# Substitutions in a minibinder against a DUF2470 domain

A histidine, set in a helix among charged and nonpolar neighbours, was the most distinctive residue of the site studied here. The target was a DUF2470 domain-containing protein from a Gammaproteobacteria bacterium, and the binder had 75 residues. Every structure and binding outcome below was computed rather than measured.

Target sequence: MKKLSEDDKDGIIEHMNSDHPDAVLLYLRHYAKLPLSESGVIVDVEENEIKVKATIRNKNSGELKNAMVVIPLIRRVETIKEAEHVMVEMFLAAKKALEV

Starting binder sequence: SEEEESESGVSSGEARELRRAIDALEDLLSALRDLNSRVSQAGSSRAARRAIKALEREMEAIIRVIKALEEIIAQ

Predicted complex (target, then binder):
Amino acid sequence: MKKLSEDDKDGIIEHMNSDHPDAVLLYLRHYAKLPLSESGVIVDVEENEIKVKATIRNKNSGELKNAMVVIPLIRRVETIKEAEHVMVEMFLAAKKALEV
Amino acid sequence: SEEEESESGVSSGEARELRRAIDALEDLLSALRDLNSRVSQAGSSRAARRAIKALEREMEAIIRVIKALEEIIAQ
């Protein structure tokens, strides 16, 4: 069966939040089109999307708010290696697009 | 023969070898991403920024090679 197990999802989440919080922020800013995002924590990983608890600055008031944001993956993943690959690809594309 | 069952232009044996190469490249990609993060956490010196850019160029190249190999298998 080619699906992410719950252990696989937990491992991806822990790795990304611990080692790559900068990537999570770039996913919010680029793919979710939330340029005022300040930070994000991945709370779920599925084969086609991730869910991120984001902290976003309000444009008008300047106040920070939390929101649950769904970010579609650029393609379906069924294994840990596929997920890691896609997340690297998305990170690099976001860096390039945001010129950072 | 079984090695020529593929309509992609590669034998099943060749496809297996290319998949092993892809798997090794995926492991390398993951390691480079982790190294990139460790360099980023170590500081923002000019040398660190140069290393980060070099690592990102290498990751992009590995992604391109993987994609090309996947296309060969899919032919």

That histidine, His85, was initially met by Glu26 and Leu29 of the binder's second helix and by Ile63 and Ile66 of its third. The second helix also reached target Lys81, His15 and His20, while the third lay along Glu89, Leu92, Lys95 and Lys96. Each round applied substitutions to the incumbent, the best design up to that point, and compared the variant with it.

## 1. S1N/S6T/D23E

Under S1N/S6T/D23E, predicted affinity fell sharply. Binder positions 1 and 6 had no lasting contact with the target before or after. In the second helix, Asp23 had formed a salt bridge with target Lys81, which the longer Glu23 only grazed, and binder Glu26 lost its hold on His85. Retaining the charge had not preserved the pairing, and the starting design stayed.

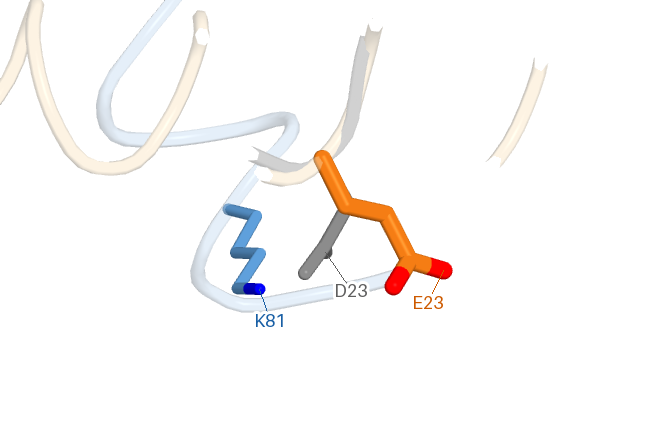
D23E beside target Lys81, with the old side chain in gray, the new one in orange and target residues in blue. These views use one predicted model apiece and draw its polar contacts as dashes; a bond that most other predictions lack is treated as absent in the text.

## 2. E26A/L29M/S30P

The E26A/L29M/S30P variant showed much poorer predicted binding and could not be placed reliably on the target. Binder Glu26 had hydrogen-bonded to His85, and Leu29 had rested against His85 and Val88. Alanine cannot make that bond, and proline tends to disrupt a helix, so several causes were plausible.

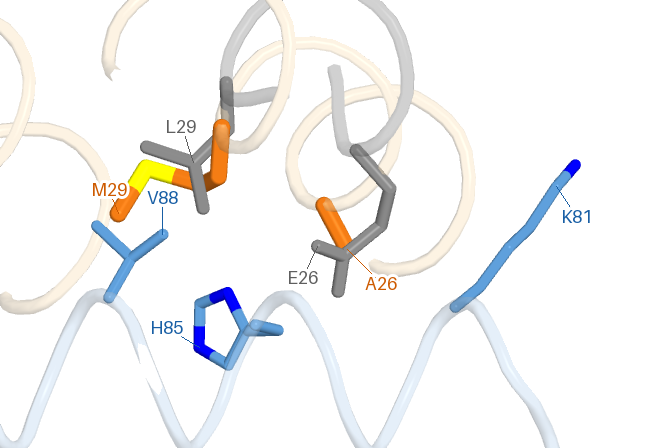
L29M and E26A with target Lys81, His85 and Val88.

## 3. L29M/D34S/I63T

The predicted effect of L29M/D34S/I63T was strongly detrimental, and the binding mode became uncertain. Binder Asp34 had hydrogen-bonded to His15 and His20, while Leu29 and Ile63 had flanked His85. Serine's shorter reach and threonine's polarity may have weakened both regions.

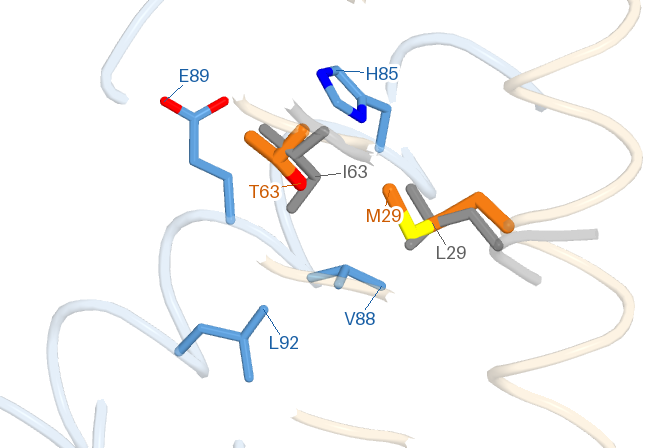
I63T and L29M with target His85, Val88, Glu89 and Leu92.

## 4. L29I/R33S/E56K

With L29I/R33S/E56K, interaction was predicted to be heavily disfavoured, and no dependable arrangement emerged. Binder Arg33 had stretched across Met16, His20, Met87 and Val88 to hydrogen-bond with Tyr27, a distance serine could not span. Lys56 also put a positive charge where Glu56 had paired with target Lys95.

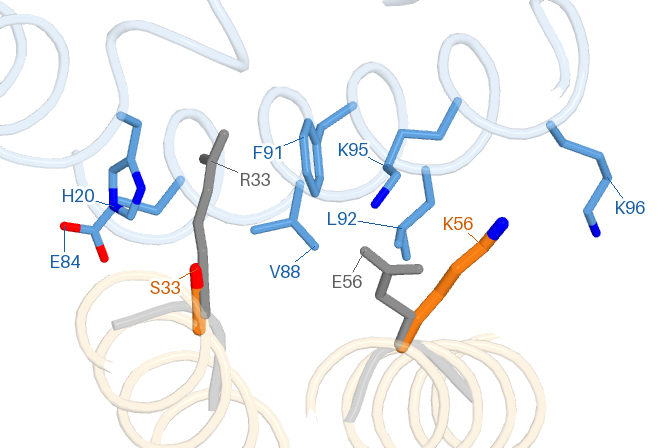
R33S and E56K, with the variant superimposed on the incumbent's pose, near target His20, Val88, Phe91 and Lys95.

## 5. D23Q/S30R

Under D23Q/S30R, predicted affinity went down. Binder Ser30 had only brushed target Glu84, whereas Arg30 formed a salt bridge with it. Gln23, however, held Lys81 by a hydrogen bond instead of a salt bridge. Binder Glu26 took over from Asp27 in pairing with that lysine, and Leu29 and Ile63 left His85, the latter meeting Val88. This rearrangement may have outweighed the new charge pair.

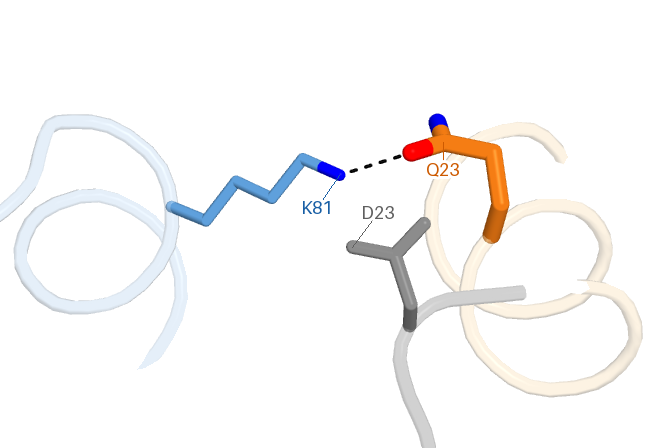
D23Q beside target Lys81.

## 6. D23E/I52Q/E56V

The D23E/I52Q/E56V variant was predicted to bind far more weakly, with no trustworthy placement. Binder Ile52 had been marginal, but Glu56 had lain against Leu92 and paired with Lys95, a salt bridge that valine cannot form. Lengthening Asp23 may again have disturbed the contact with Lys81.

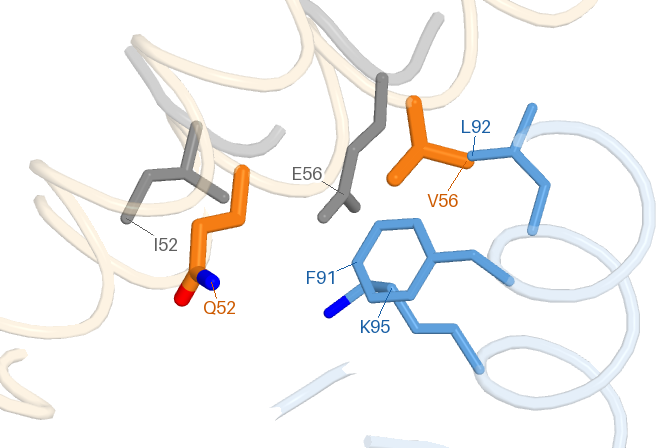
E56V and I52Q with target Phe91, Leu92 and Lys95.

## 7. D34Y/N36Q/I63S

The computed effect of D34Y/N36Q/I63S was severely detrimental, leaving the complex poorly defined. Bulky tyrosine replaced the binder's compact partner for His15 and His20, and serine removed the nonpolar surface that Ile63 had offered His85 and Glu89. Either could have mattered more than Asn36, which had only skimmed target Phe91.

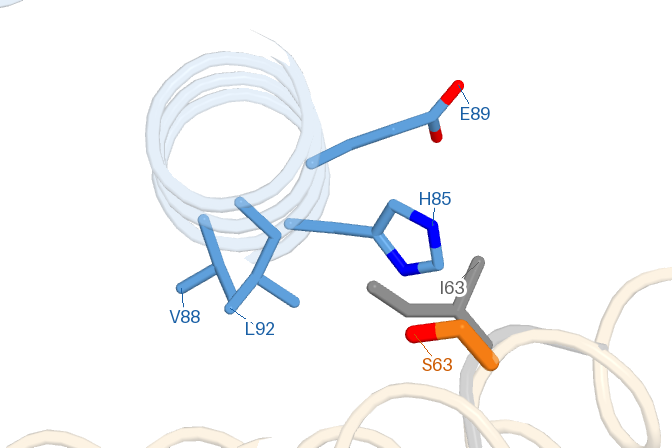
I63S, with the variant overlaid on the incumbent's pose, near target His85, Val88, Glu89 and Leu92.

## 8. D34L/E60W

With D34L/E60W, association was predicted to be strongly disfavoured, and the binder found no reliable position. Leucine could not reproduce the hydrogen bonds of Asp34 to the target histidines. Tryptophan replaced binder Glu60, the partner of Lys96, with a large neutral ring that may have been hard to accommodate.

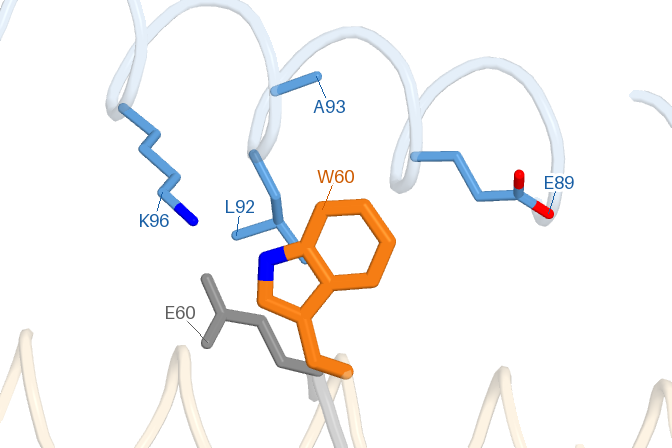
E60W with target Glu89, Leu92, Ala93 and Lys96.

## 9. L29G/D34N/K53Y

Under L29G/D34N/K53Y, expected affinity dropped steeply and the pose was uncertain. Glycine removed the binder side chain covering His85 and Val88, and probably loosened the helix. Asn34 kept the shape of aspartate without its charge, but its effect could not be separated. Binder Lys53 had scarcely reached Val100.

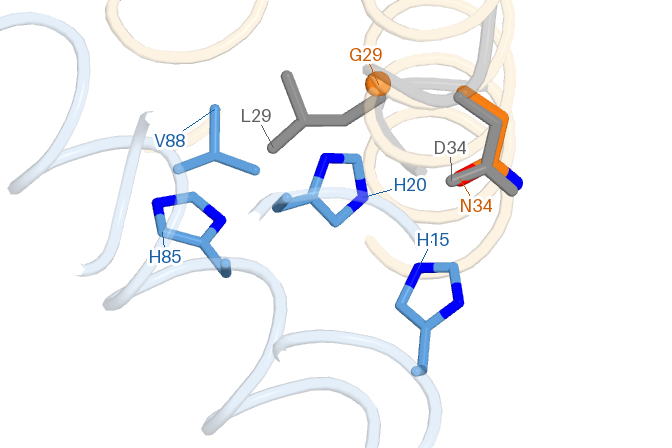
D34N and L29G, with the variant superimposed on the incumbent's pose, near target His15, His20, His85 and Val88.

## 10. L29Y/R33E/K53E

The L29Y/R33E/K53E variant showed far poorer computed binding and no credible orientation. Binder Leu29 and Arg33, one turn apart, had both lain against target Val88. Enlarging the first while shortening the second and reversing its charge probably spoiled that shared fit.

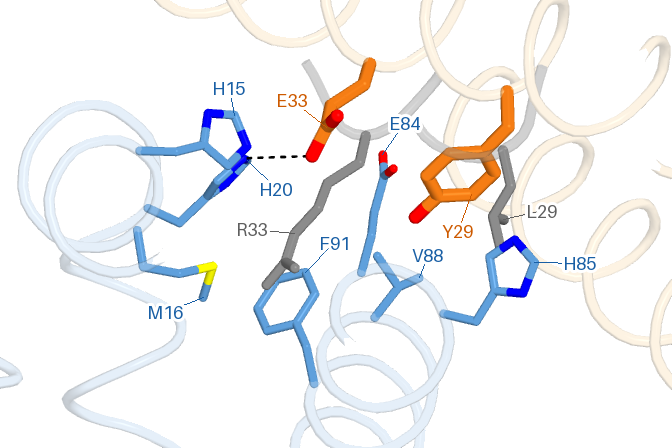
R33E and L29Y near target His15, His20, His85, Val88 and Phe91.

## 11. L29Y/K67Y

The predicted effect of L29Y/K67Y was also strongly detrimental, with the placement unresolved. Because binder Lys67 had made only glancing contact with Glu89, suspicion fell mainly on position 29. A rigid aromatic ring may not fit where leucine had met His85 and Val88.

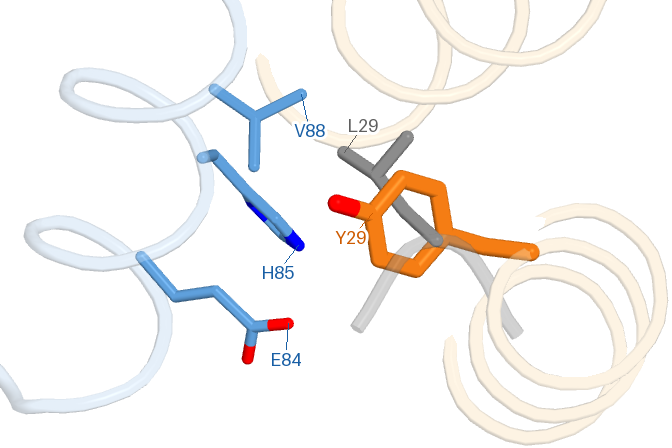
L29Y with target Glu84, His85 and Val88.

## 12. D34A/Q41L/I63T

With D34A/Q41L/I63T, interaction was predicted to be greatly disfavoured, and no convincing complex formed. Binder Gln41 had been peripheral, near Asp19. Alanine removed the proximity of binder Asp34 to that like-charged residue, but also its capacity to bond with His15 and His20. Threonine again made position 63 smaller and more polar.

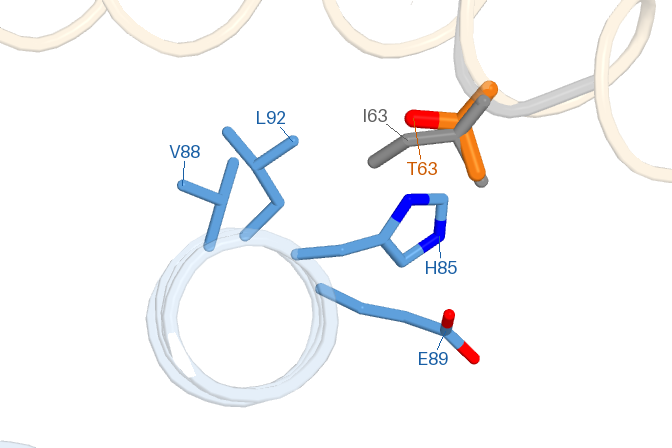
I63T, with the variant overlaid on the incumbent's pose, near target His85, Val88, Glu89 and Leu92.

## 13. Q41E/E56N/I66L

Under Q41E/E56N/I66L, predicted affinity fell a long way, and the binder's position was indeterminate. Glu41 introduced negative charge near target Asp19, Asn56 lacked the charge that had paired with Lys95, and Leu66 reshaped a side chain that had touched His85. Any of these might have contributed, and the starting design remained the incumbent.

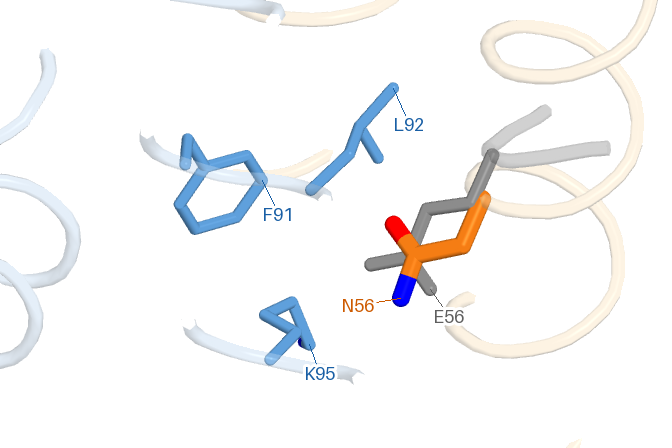
E56N with target Phe91, Leu92 and Lys95.

## 14. E26Q/S30R/S37A

The E26Q/S30R/S37A variant showed better predicted binding and became the incumbent. Binder Gln26 kept the hydrogen bond to His85 and lay against Lys81, while Arg30 reached His15 and formed a salt bridge with Glu84. Ala37 gave up serine's hydrogen bond to His20. In the third helix, Met59 gained contact with Val88 and Ile63 left His85.

Arg30 had also paired with Glu84 in round 5, so that bridge alone did not ensure improvement. Here the Asp27–Lys81 pair and the contact of Leu29 with His85 survived, which may explain the difference.

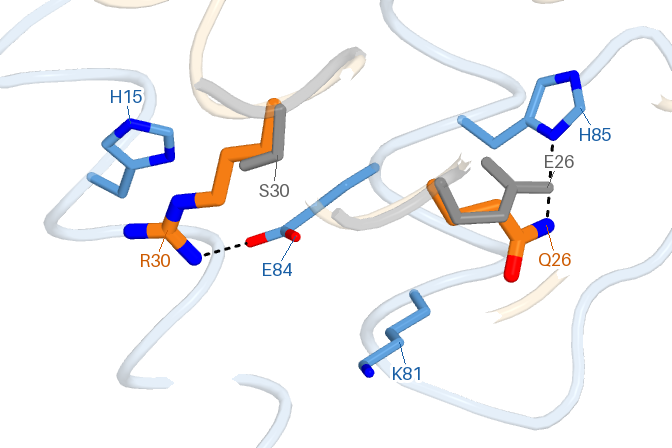
E26Q and S30R with target His15, Lys81, Glu84 and His85.

## 15. E5I/Q41K

Essentially no effect on affinity was predicted for E5I/Q41K, and neither substitution was carried forward. Binder position 5, in the first helix, stayed clear of the target. Lys41 offered a charge complementary to Asp19, but merely brushed it and Ser18 without forming a salt bridge.

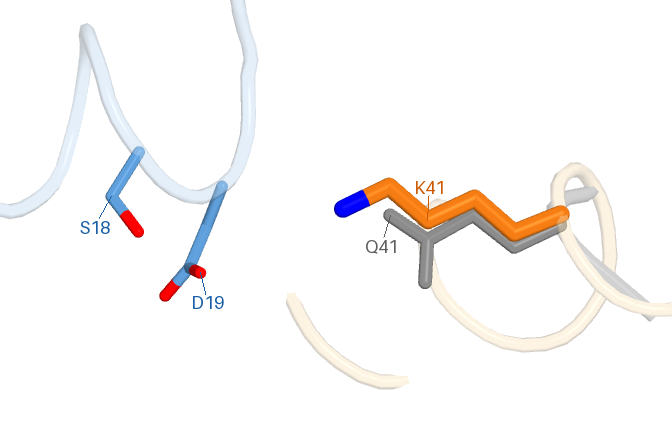
Q41K beside target Ser18 and Asp19.

## 16. L29H/R30I

With L29H/R30I, interaction was predicted to be strongly disfavoured, and the pose lost its definition. Histidine put a polar ring where binder Leu29 had met His85 and Val88, and isoleucine could not maintain the salt bridge from Arg30 to Glu84. Both probably counted against the variant, which was discarded.

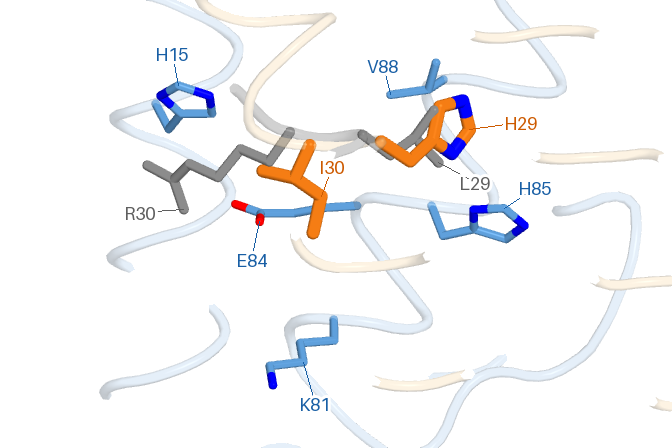
L29H and R30I with target His15, Lys81, Glu84, His85 and Val88.

## 17. N36F/E60D

Under N36F/E60D, predicted affinity went up, and the variant became the incumbent. Where binder Asn36 had hardly touched Phe91, Phe36 settled against both that ring and Lys95. The shorter Asp60 lost the salt bridge to Lys96 and only grazed Leu92.

Binder Arg33 also shifted, leaving Met16 and Tyr27 to hydrogen-bond with His20, pair with Asp22 and lie against Phe91, while Gln26 drew away from Lys81. Added nonpolar contact and the repositioned arginine plausibly explained the gain, although neither substitution was tested alone.

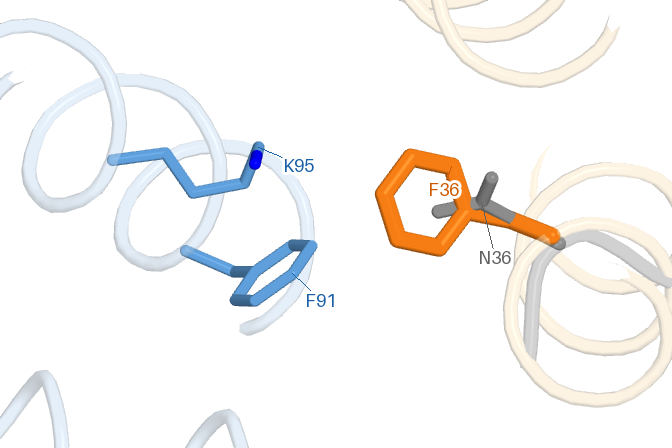
N36F with target Phe91 and Lys95.

## The resulting design

The best design overall carried E26Q/S30R/N36F/S37A/E60D. It was predicted to bind far better than the starting sequence, with a confidently modelled interface.

Final binder sequence: SEEEESESGVSSGEARELRRAIDALQDLLRALRDLFARVSQAGSSRAARRAIKALEREMDAIIRVIKALEEIIAQ

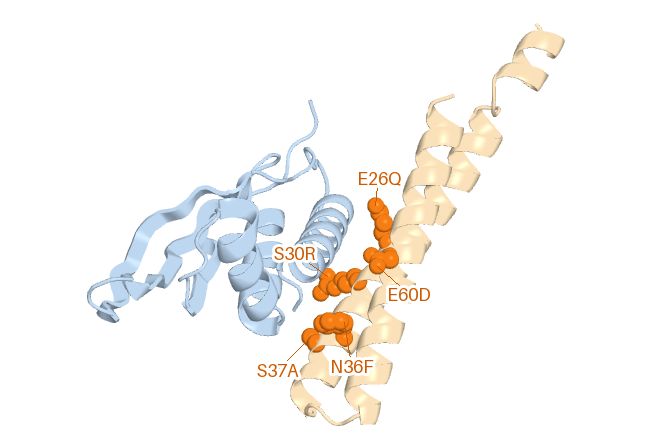
The whole final complex, with the target in pale blue, the binder in pale orange and side chains differing from the start as orange spheres.

## What the predictions favoured

The predictions favoured a binder whose second helix carried most of the interface. Around target His85 and Val88, this meant leucine at binder position 29 and a hydrogen-bonding side chain, glutamine in the best design, at 26. Nonpolar Met59, Ile63 and Ile66 gave support along Leu92, Glu89 and His85.

The surrounding charges were best met by Asp27 for target Lys81, Arg30 for Glu84, Arg33 for Asp22 and Glu56 for Lys95. Binder Asp34 hydrogen-bonded to His15 and His20 despite the nearby Asp19, and an aromatic ring at 36 suited Phe91. The bonds made by Ser37 and Glu60 could be given up in improved variants, and binder Lys67 remained near the like-charged Arg75.

The predictions argued against replacing binder Leu29, Arg33, Asp34 or Glu56, placing small polar residues at 63, or altering Asp23, although Asp23 was not among the final contacts. Every variant that did so fared worse, but because substitutions always came in groups, these individual preferences remained inferences.